Engineer: The target is a four helix bundle protein from Bacteroidota: MEYIELEVWKESRIWVNNLYEITKKFPKDELYRLTSQMRRSAVSIPSNIAEGCGRRTSADTIQFLHVSRGSLYELETQLYLALDQNYVETEKHQILLSQILKCKKLLNGFINYYKIDKL

The starting nanobody is: QGQLVESGGGLVQPGGSLRLSCADAGSSFSANPMAWYRQAPGKERELVARIIVSSRPEYADFVKGRFTISRDNAKSTLYLQMNSLKPEDTAMYYCARYDFSGDPSLRYWGQGTRVTVSA

Backbone model:
């Protein structure tokens, strides 16, 4: 509902689209390995933001935002693993890491919003 | 960074109404949460209401349905409609904007607008 107007949700949605495009180029034998794991991690980010926005208390909302943040770290790791296998070029990998950093900042800001001024 | 300018304060009798406005020249108005705070003489600044997007406003318990926060992203303006005003609402009212793209613990404040409720 209103969560689709949040910058953190919009950025994470763009990220999912970009990740699916990148992983289409991965070898077919990764389909049930790295490809599926990266896509699961990516989808989890906006999904848990949206679920957090549906909760009644700040404490419940924060718990779901922490799940999203954990998935960001998982995806970041998986991008390094993809680079190690030469599935992603170095220049593209750097662009993707900078996008992850932006999502991390937005997500931490959203978490802090709920922590700083409790109602 | 943008500049926040509050207006609409004044002297009003108990039971009266005022509408506060906060104009924000910042380029990130729609992306950031905004809030109204107040500070009565000799008291700490306290949160009155906050809003992330055009829906899901949150209010302090003392508001008791008397105030309504809203935002107009097209006009880059935050509003506080204050009804059924009481003498204990007398305070300096401040508009605040959170900046998730920078340091999310920082809030940008206006200079405030004075509300005085007295017979």
């Amino acid at each position: 509902m209103e969560y689709i107007e949040l910058e953190v949700w919009k950025e994470s949605r763009i990220w999912v689209n970009n990740l699916y495009e990148i992983t289409k180029k991965f070898p077919k034998d990764e389909l049930y390995r790295l490809t599926s794991q990266m896509r699961r991690s990516a989808v989890s980010i906006p999904s848990n933001i949206a679920e957090g926005c549906g909760r009644r208390t700040s404490a419940d909302t924060i718990q779901f935002l922490h799940v999203s943040r954990g998935s960001l770290y998982e995806l970041e790791t998986q991008l390094y693993l993809a680079l190690d296998q030469n599935y992603v070029e170095t220049e593209k990998h750097q662009i993707l890491l900078s996008q992850i950093l932006k999502c991390k900042k937005l997500l931490n800001g959203f978490i802090n919003y709920y922590k700083i001024d409790k109602l | 960074q943008g500049q926040l300018v509050e207006s609409g304060g004044g002297l009003v009798q108990p039971g009266g109404s005022l509408r506060l406005s906060c104009a924000d020249a910042g380029s990130s108005f729609s992306a950031n949460p905004m809030a109204w705070y107040r500070q009565a003489p000799g008291k700490e600044r306290e949160l009155v209401a906050r809003i992330i997007v055009s829906s899901r406003p949150e209010y302090a318990d003392f508001v008791k349905g008397r105030f309504t926060i809203s935002r107009d992203n097209a006009k880059s303006t935050l509003y506080l409609q204050m009804n059924s005003l009481k003498p204990e609402d007398t305070a300096m009212y401040y508009c605040a904007r959170y900046d998730f793209s920078g340091d999310p613990s920082l809030r940008y404040w206006g200079q405030g607008t004075r509300v005085t409720v007295s017979a």

Analyst: Every structure and binding outcome here is a prediction from a modelled interface, not a measurement.

Engineer: With residues numbered sequentially along each chain, does the binder's I52Y mutation increase predicted binding, decrease it or leave it unchanged?

Analyst: It decreases it. This CDR2 position gains a bulkier, aromatic side chain, but neither design has a reliable pose, so contacts cannot explain the loss. The starting design remains the incumbent.

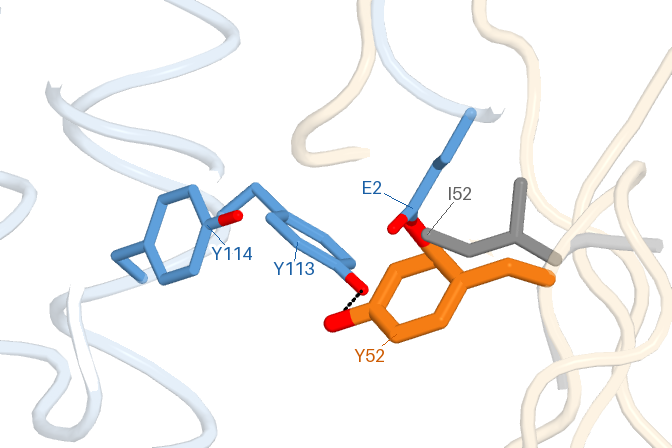
I52Y near target Glu2, Tyr113 and Tyr114, with the old binder laid onto the new pose, the old side chain gray, the new one orange and target residues blue. These views use one predicted model apiece and draw its polar contacts as dashes; the text counts only contacts that most of the models share.

Engineer: Is the R50W design expected to bind worse?

Analyst: Yes, worse. Tryptophan replaces a flexible, positive CDR2 side chain with a rigid ring system. Where the binder sits remains uncertain.

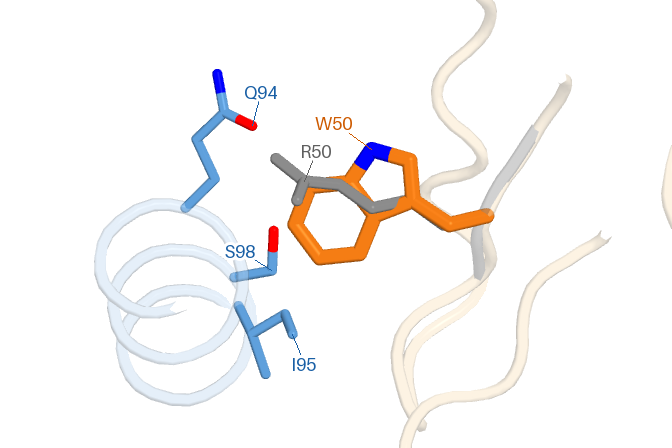
R50W near target Gln94, Ile95 and Ser98, with the old binder laid onto the new pose.

Engineer: Is S55T a predicted improvement or a regression?

Analyst: Neither; it performs on par, and the incumbent stays. Threonine keeps this CDR2 hydroxyl and adds a methyl group, without settling the pose.

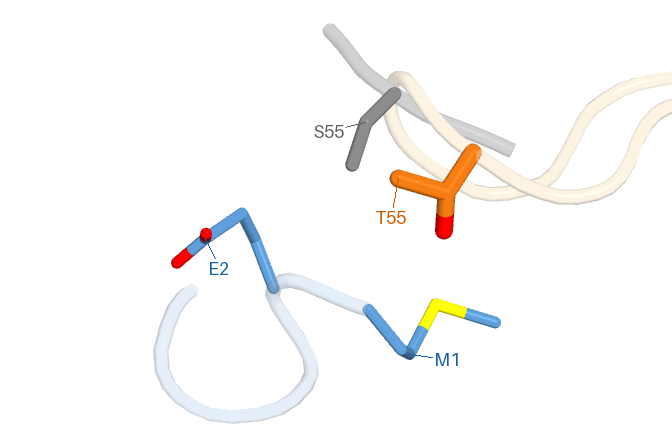
S55T beside target Met1 and Glu2.

Engineer: How would you classify the effect of E58Y on predicted binding?

Analyst: Decreased. CDR2 trades a negative charge for an aromatic ring, though there are no trustworthy contacts to show why that hurts.

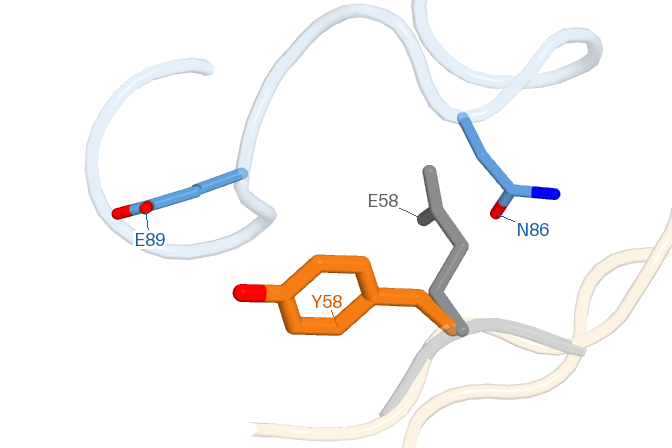
E58Y near target Asn86 and Glu89, with the old binder superimposed on the new pose.

Engineer: Is R56W predicted to weaken binding?

Analyst: No, it ranks about equally, and the binder keeps Arg56. Despite the very different chemistry at this CDR2 site, neither version docks convincingly.

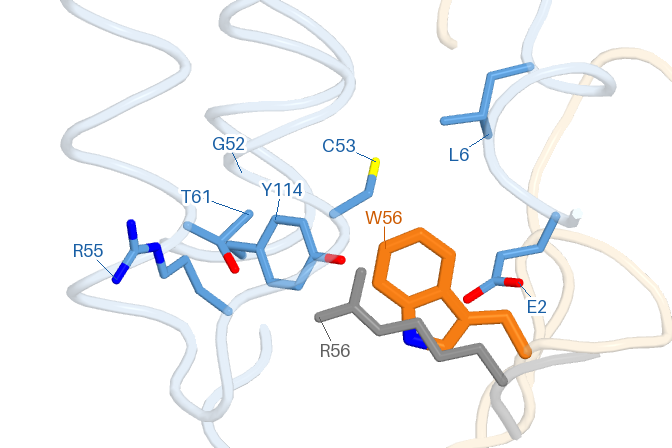
R56W among target residues including Arg55, Thr61 and Tyr114.

Engineer: Does V53P improve on the incumbent or regress?

Analyst: It is a predicted regression. Proline restricts the CDR2 backbone and removes an amide hydrogen, which might disturb the loop, but both poses are too uncertain to tell.

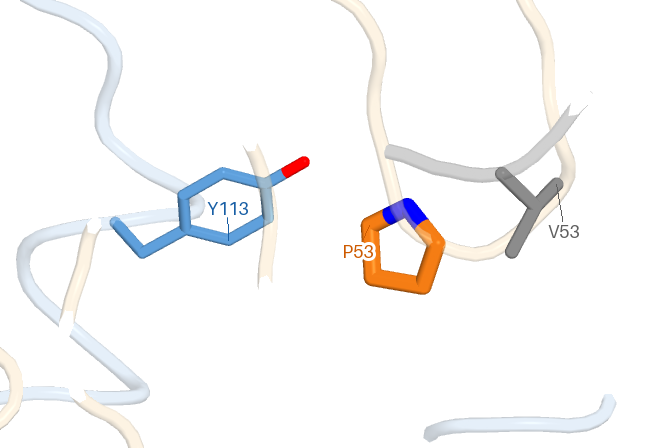
V53P near target Tyr113, with the old binder laid onto the new pose.

Engineer: What do I52L and P57T together do to predicted binding?

Analyst: They decrease it. One reshapes a hydrophobic CDR2 side chain and the other frees the backbone from a proline. The pose is still unresolved, and neither mutation can be blamed individually.

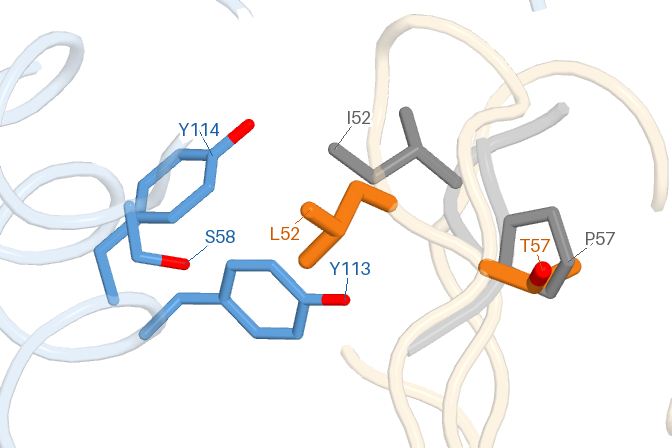
I52L and P57T near target Ser58, Tyr113 and Tyr114, with the old binder superimposed on the new pose.

Engineer: Is the design with A31S and D103G expected to bind worse?

Analyst: No, better, and it becomes the incumbent. A credible pose now emerges. Ser31 in CDR1 grazes target Glu5, Glu7 and Lys10, while Gly103 in CDR3 forms a backbone-to-backbone hydrogen bond with target Gly109. A hydroxyl may suit that charged patch, and losing the aspartate may let CDR3 approach the helix, but the two mutations share the credit.

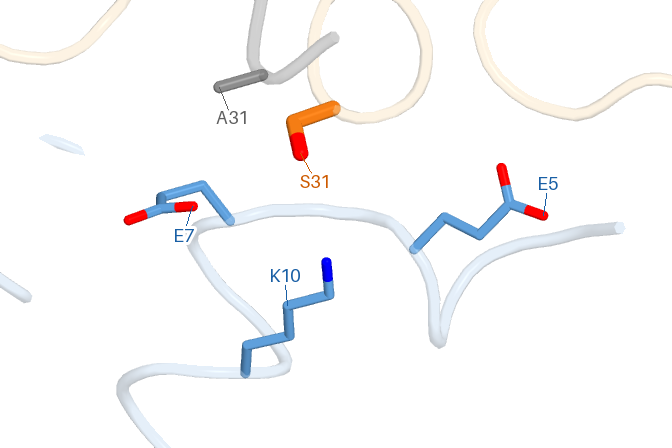
A31S beside target Glu5, Glu7 and Lys10.

Engineer: Against that new incumbent, is P33I an improvement or a regression?

Analyst: A large predicted regression. Pro33 in CDR1 rests against target Tyr113, and with isoleucine the pose becomes unreliable. Proline's compact ring probably fits the aromatic surface while holding the loop in shape.

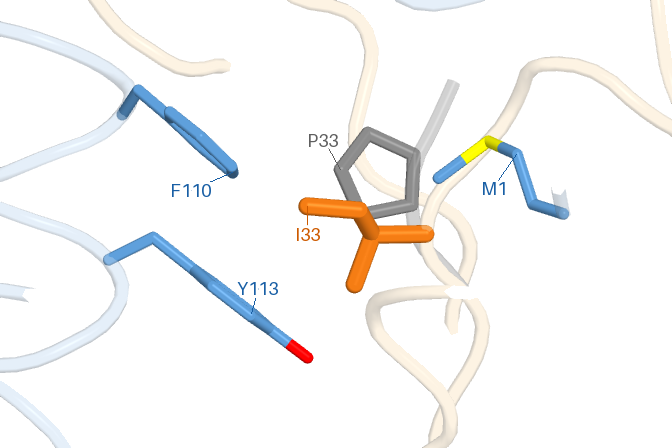
P33I with target Met1, Phe110 and Tyr113.

Engineer: Does predicted binding rise, fall or hold with P33V and S105A?

Analyst: It falls sharply. In the incumbent, Pro33 meets target Tyr113, while Ser105 in CDR3 lies against target Gly109, Asn112 and Tyr113. The new design cannot be placed confidently. Losing the proline is a plausible cause, given P33I, though this pair alone cannot establish that.

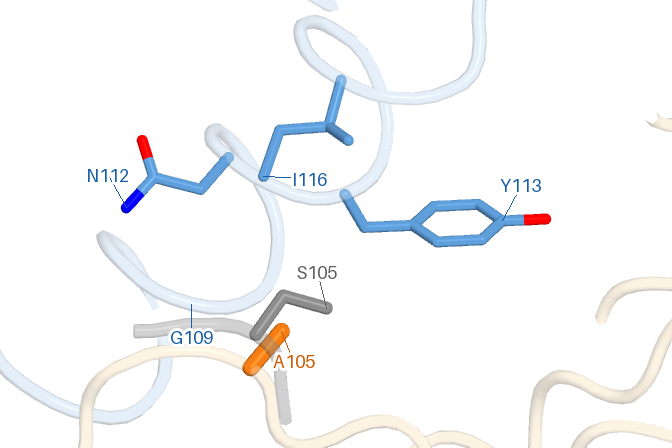
S105A with target Gly109, Asn112, Tyr113 and Ile116.

Engineer: Is S105G predicted to bind worse?

Analyst: Yes, worse. Besides packing against the helix, the binder's Ser105 makes a backbone hydrogen bond to target Asn112. Glycine could make that bond too, yet it gives no dependable pose, perhaps because having no side chain costs packing and loosens the loop.

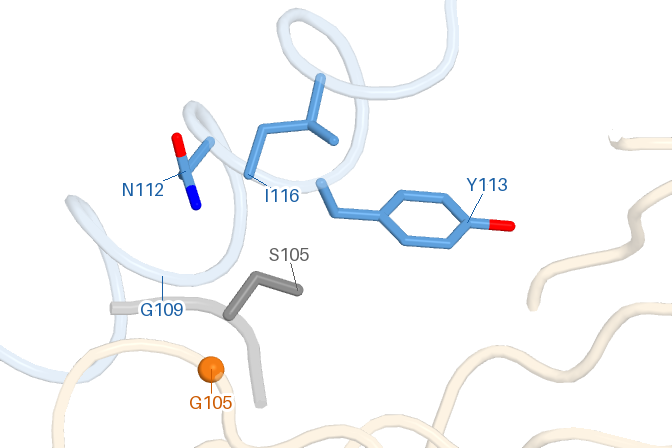
S105G with target Gly109, Asn112, Tyr113 and Ile116.

Engineer: Are F100T and R107E together a step forward or back?

Analyst: A long step back in predicted binding, leaving the pose uncertain. Both sit in CDR3. Phe100 covers target Leu106, Gly109, Phe110 and Tyr113, while Arg107 leans on target Ile116 and forms a salt bridge with target Asp117. Threonine offers much less hydrophobic surface, and glutamate would put like charges together. Either could be responsible.

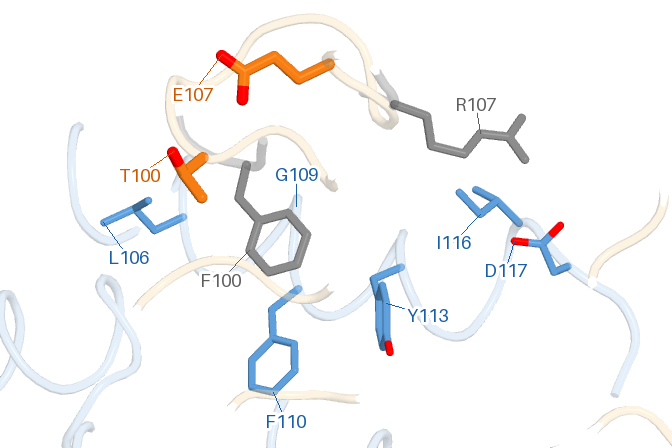
F100T and R107E laid onto the earlier design's pose, near target Leu106, Phe110, Tyr113 and Asp117.

Engineer: How does R50T affect predicted binding?

Analyst: It decreases it greatly. The binder's Arg50 hydrogen bonds to the backbone of target Tyr113 and packs against that residue and target Leu119. Threonine is probably too short to do the same, and no clear pose survives. The earlier R50W result suggests that bulk alone is no substitute.

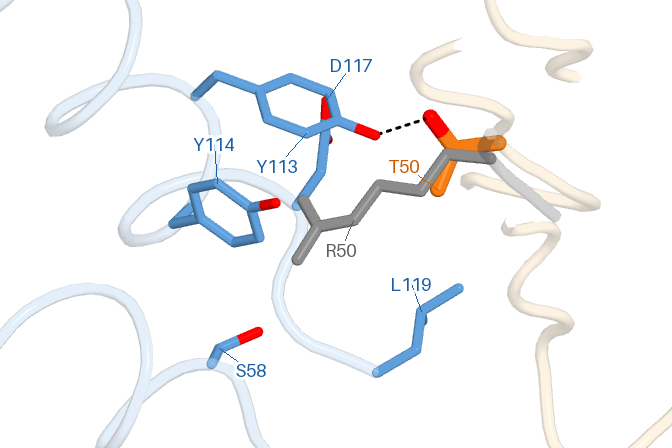
R50T with target Tyr113, Asp117 and Leu119.

Engineer: Is S105A on its own expected to bind worse?

Analyst: No, better, and it joins the incumbent. Ala105 keeps the backbone hydrogen bond to target Asn112 and the packing against target Asn112 and Tyr113. Its contact with target Gly109 goes, as does a hydrogen bond from binder Arg56 to target Tyr114, so the contacts do not explain the gain. A methyl group may be all this site needs. The result also points to P33V as the harmful half of the earlier pair.

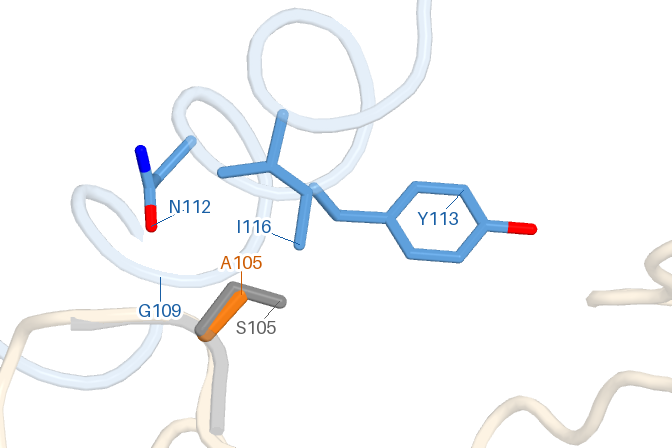
S105A beside target Gly109, Asn112, Tyr113 and Ile116.

Engineer: Is I52P with S54G an improvement or a regression?

Analyst: A large predicted regression, with no reliable placement. In CDR2, Ile52 sits against target Leu6, Phe110 and Tyr113, whereas Ser54 only brushes target Glu2. Lost hydrophobic packing seems the likelier cause, but proline and glycine could each reshape the loop.

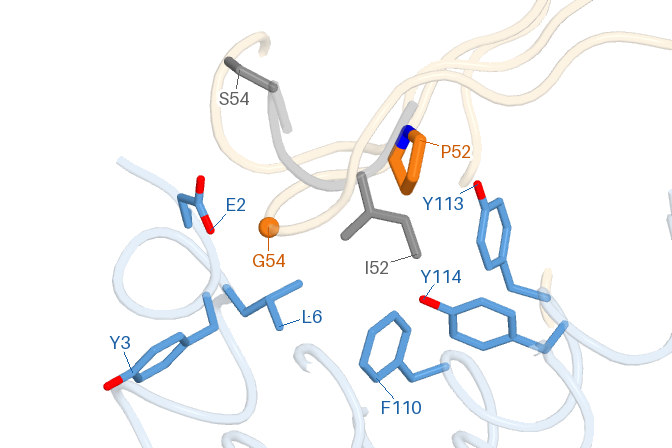
I52P and S54G with target Glu2, Leu6, Phe110 and Tyr113.

Engineer: With S55H, is predicted binding increased, decreased or unchanged?

Analyst: Essentially unchanged, so the binder keeps Ser55. Serine hardly reaches target Glu2, while histidine packs against target Cys53 and hydrogen bonds to its backbone. The added contacts bring no clear benefit, which together with S55T suggests a tolerant position.

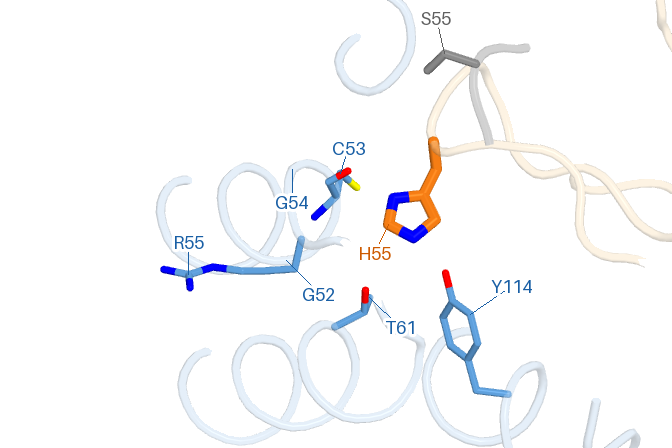
S55H near target Gly52, Cys53 and Arg55, with the old binder laid onto the new pose.

Engineer: Is the P104W design predicted to bind worse?

Analyst: No, better, and it becomes the incumbent. Pro104 in CDR3 only skims target Gly109 and Asn112, whereas tryptophan packs against that asparagine. Binder Arg56 regains its hydrogen bond to target Tyr114, while binder Gly103 loses its bond to target Gly109. The broad ring may add useful surface, and removing proline may let the loop settle differently.

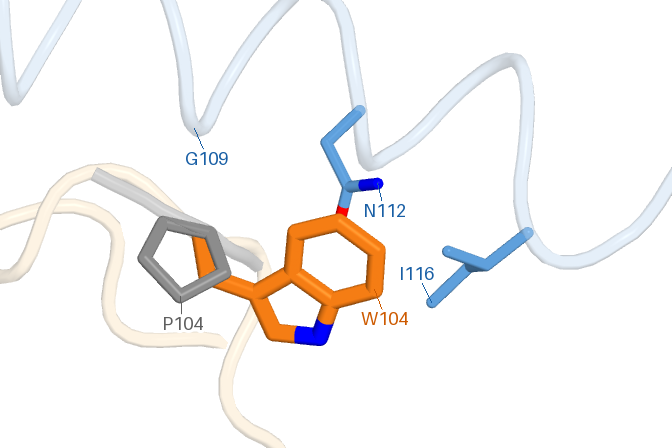
P104W with target Gly109, Asn112 and Ile116.

Engineer: Does F100G improve on that design or regress?

Analyst: It is predicted to regress badly. Glycine removes the entire ring that the binder lays across target Leu106, Gly109, Phe110 and Tyr113, and the pose becomes uncertain. As a lone mutation, it supports the idea that Phe100 is a hydrophobic anchor.

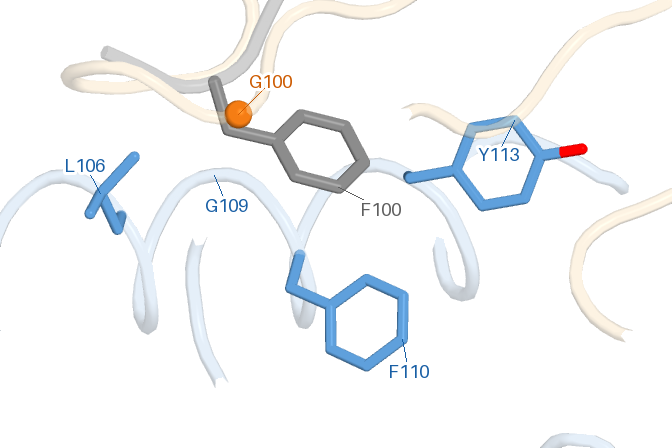
F100G with target Leu106, Gly109, Phe110 and Tyr113.

Engineer: How would you classify predicted binding with E58N and F100I?

Analyst: Greatly decreased, with no convincing pose. The binder's Glu58 hydrogen bonds to target Ser58 and touches target Leu119, and the shorter, neutral asparagine may not reach them. Isoleucine is hydrophobic but lacks the flat ring that Phe100 sets over target Gly109 and its neighbours. The two effects cannot be separated.

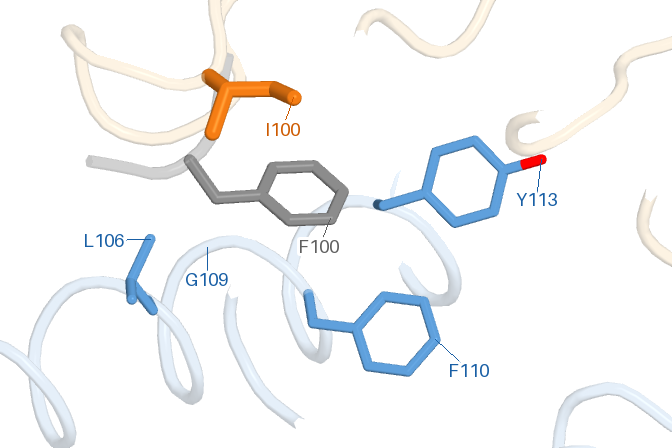
F100I with target Leu106, Gly109, Phe110 and Tyr113.

Engineer: Which design comes out best overall?

Analyst: The one carrying A31S, D103G, P104W and S105A. It is predicted to bind far better than the start, with moderate confidence in its interface. Its sequence is: QGQLVESGGGLVQPGGSLRLSCADAGSSFSSNPMAWYRQAPGKERELVARIIVSSRPEYADFVKGRFTISRDNAKSTLYLQMNSLKPEDTAMYYCARYDFSGGWALRYWGQGTRVTVSA

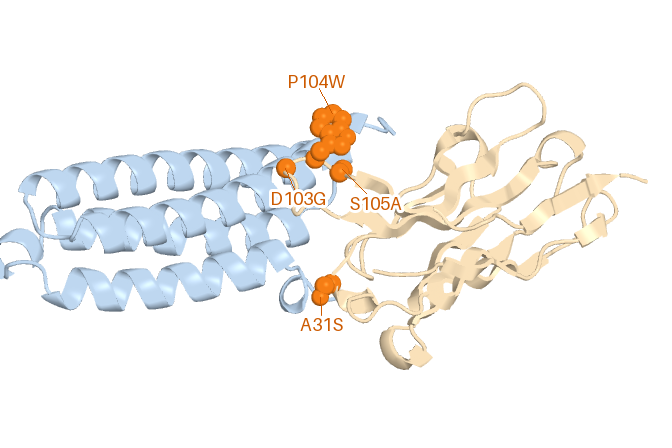
The whole final complex, with the target pale blue, the binder pale orange and side chains that differ from the start as orange spheres.

Engineer: What does this target want from a binder?

Analyst: The predictions favor close packing around target Tyr113, which binder Pro33, Arg50, Ile52, Tyr98, Phe100 and Ala105 all contact. On the binder, that means an aromatic ring at 100, proline at 33, a long positive side chain at 50 and a branched hydrophobic one at 52. Against target Asn112, they favor a large aromatic at binder position 104 beside a small alanine at 105. Binder Ser31 and Gly103 are favored as a pair, with the serine hydrogen bonding to target Lys10 and the backbone of target Glu5.

Polar contacts surround that core. Binder Arg107 and framework Tyr37 engage target Asp117, binder Glu58 meets target Ser58, and binder Arg56 reaches target Thr61 and Tyr114, although their individual worth is less certain. Binder position 55 appears to leave room for variation.

The predictions argue against replacing the binder's Pro33 or Arg50, stripping the ring from position 100, putting glycine at 105 or putting proline at 53. Proline at 52 and a negative charge at 107 also look unfavorable, though that evidence comes only from paired mutations.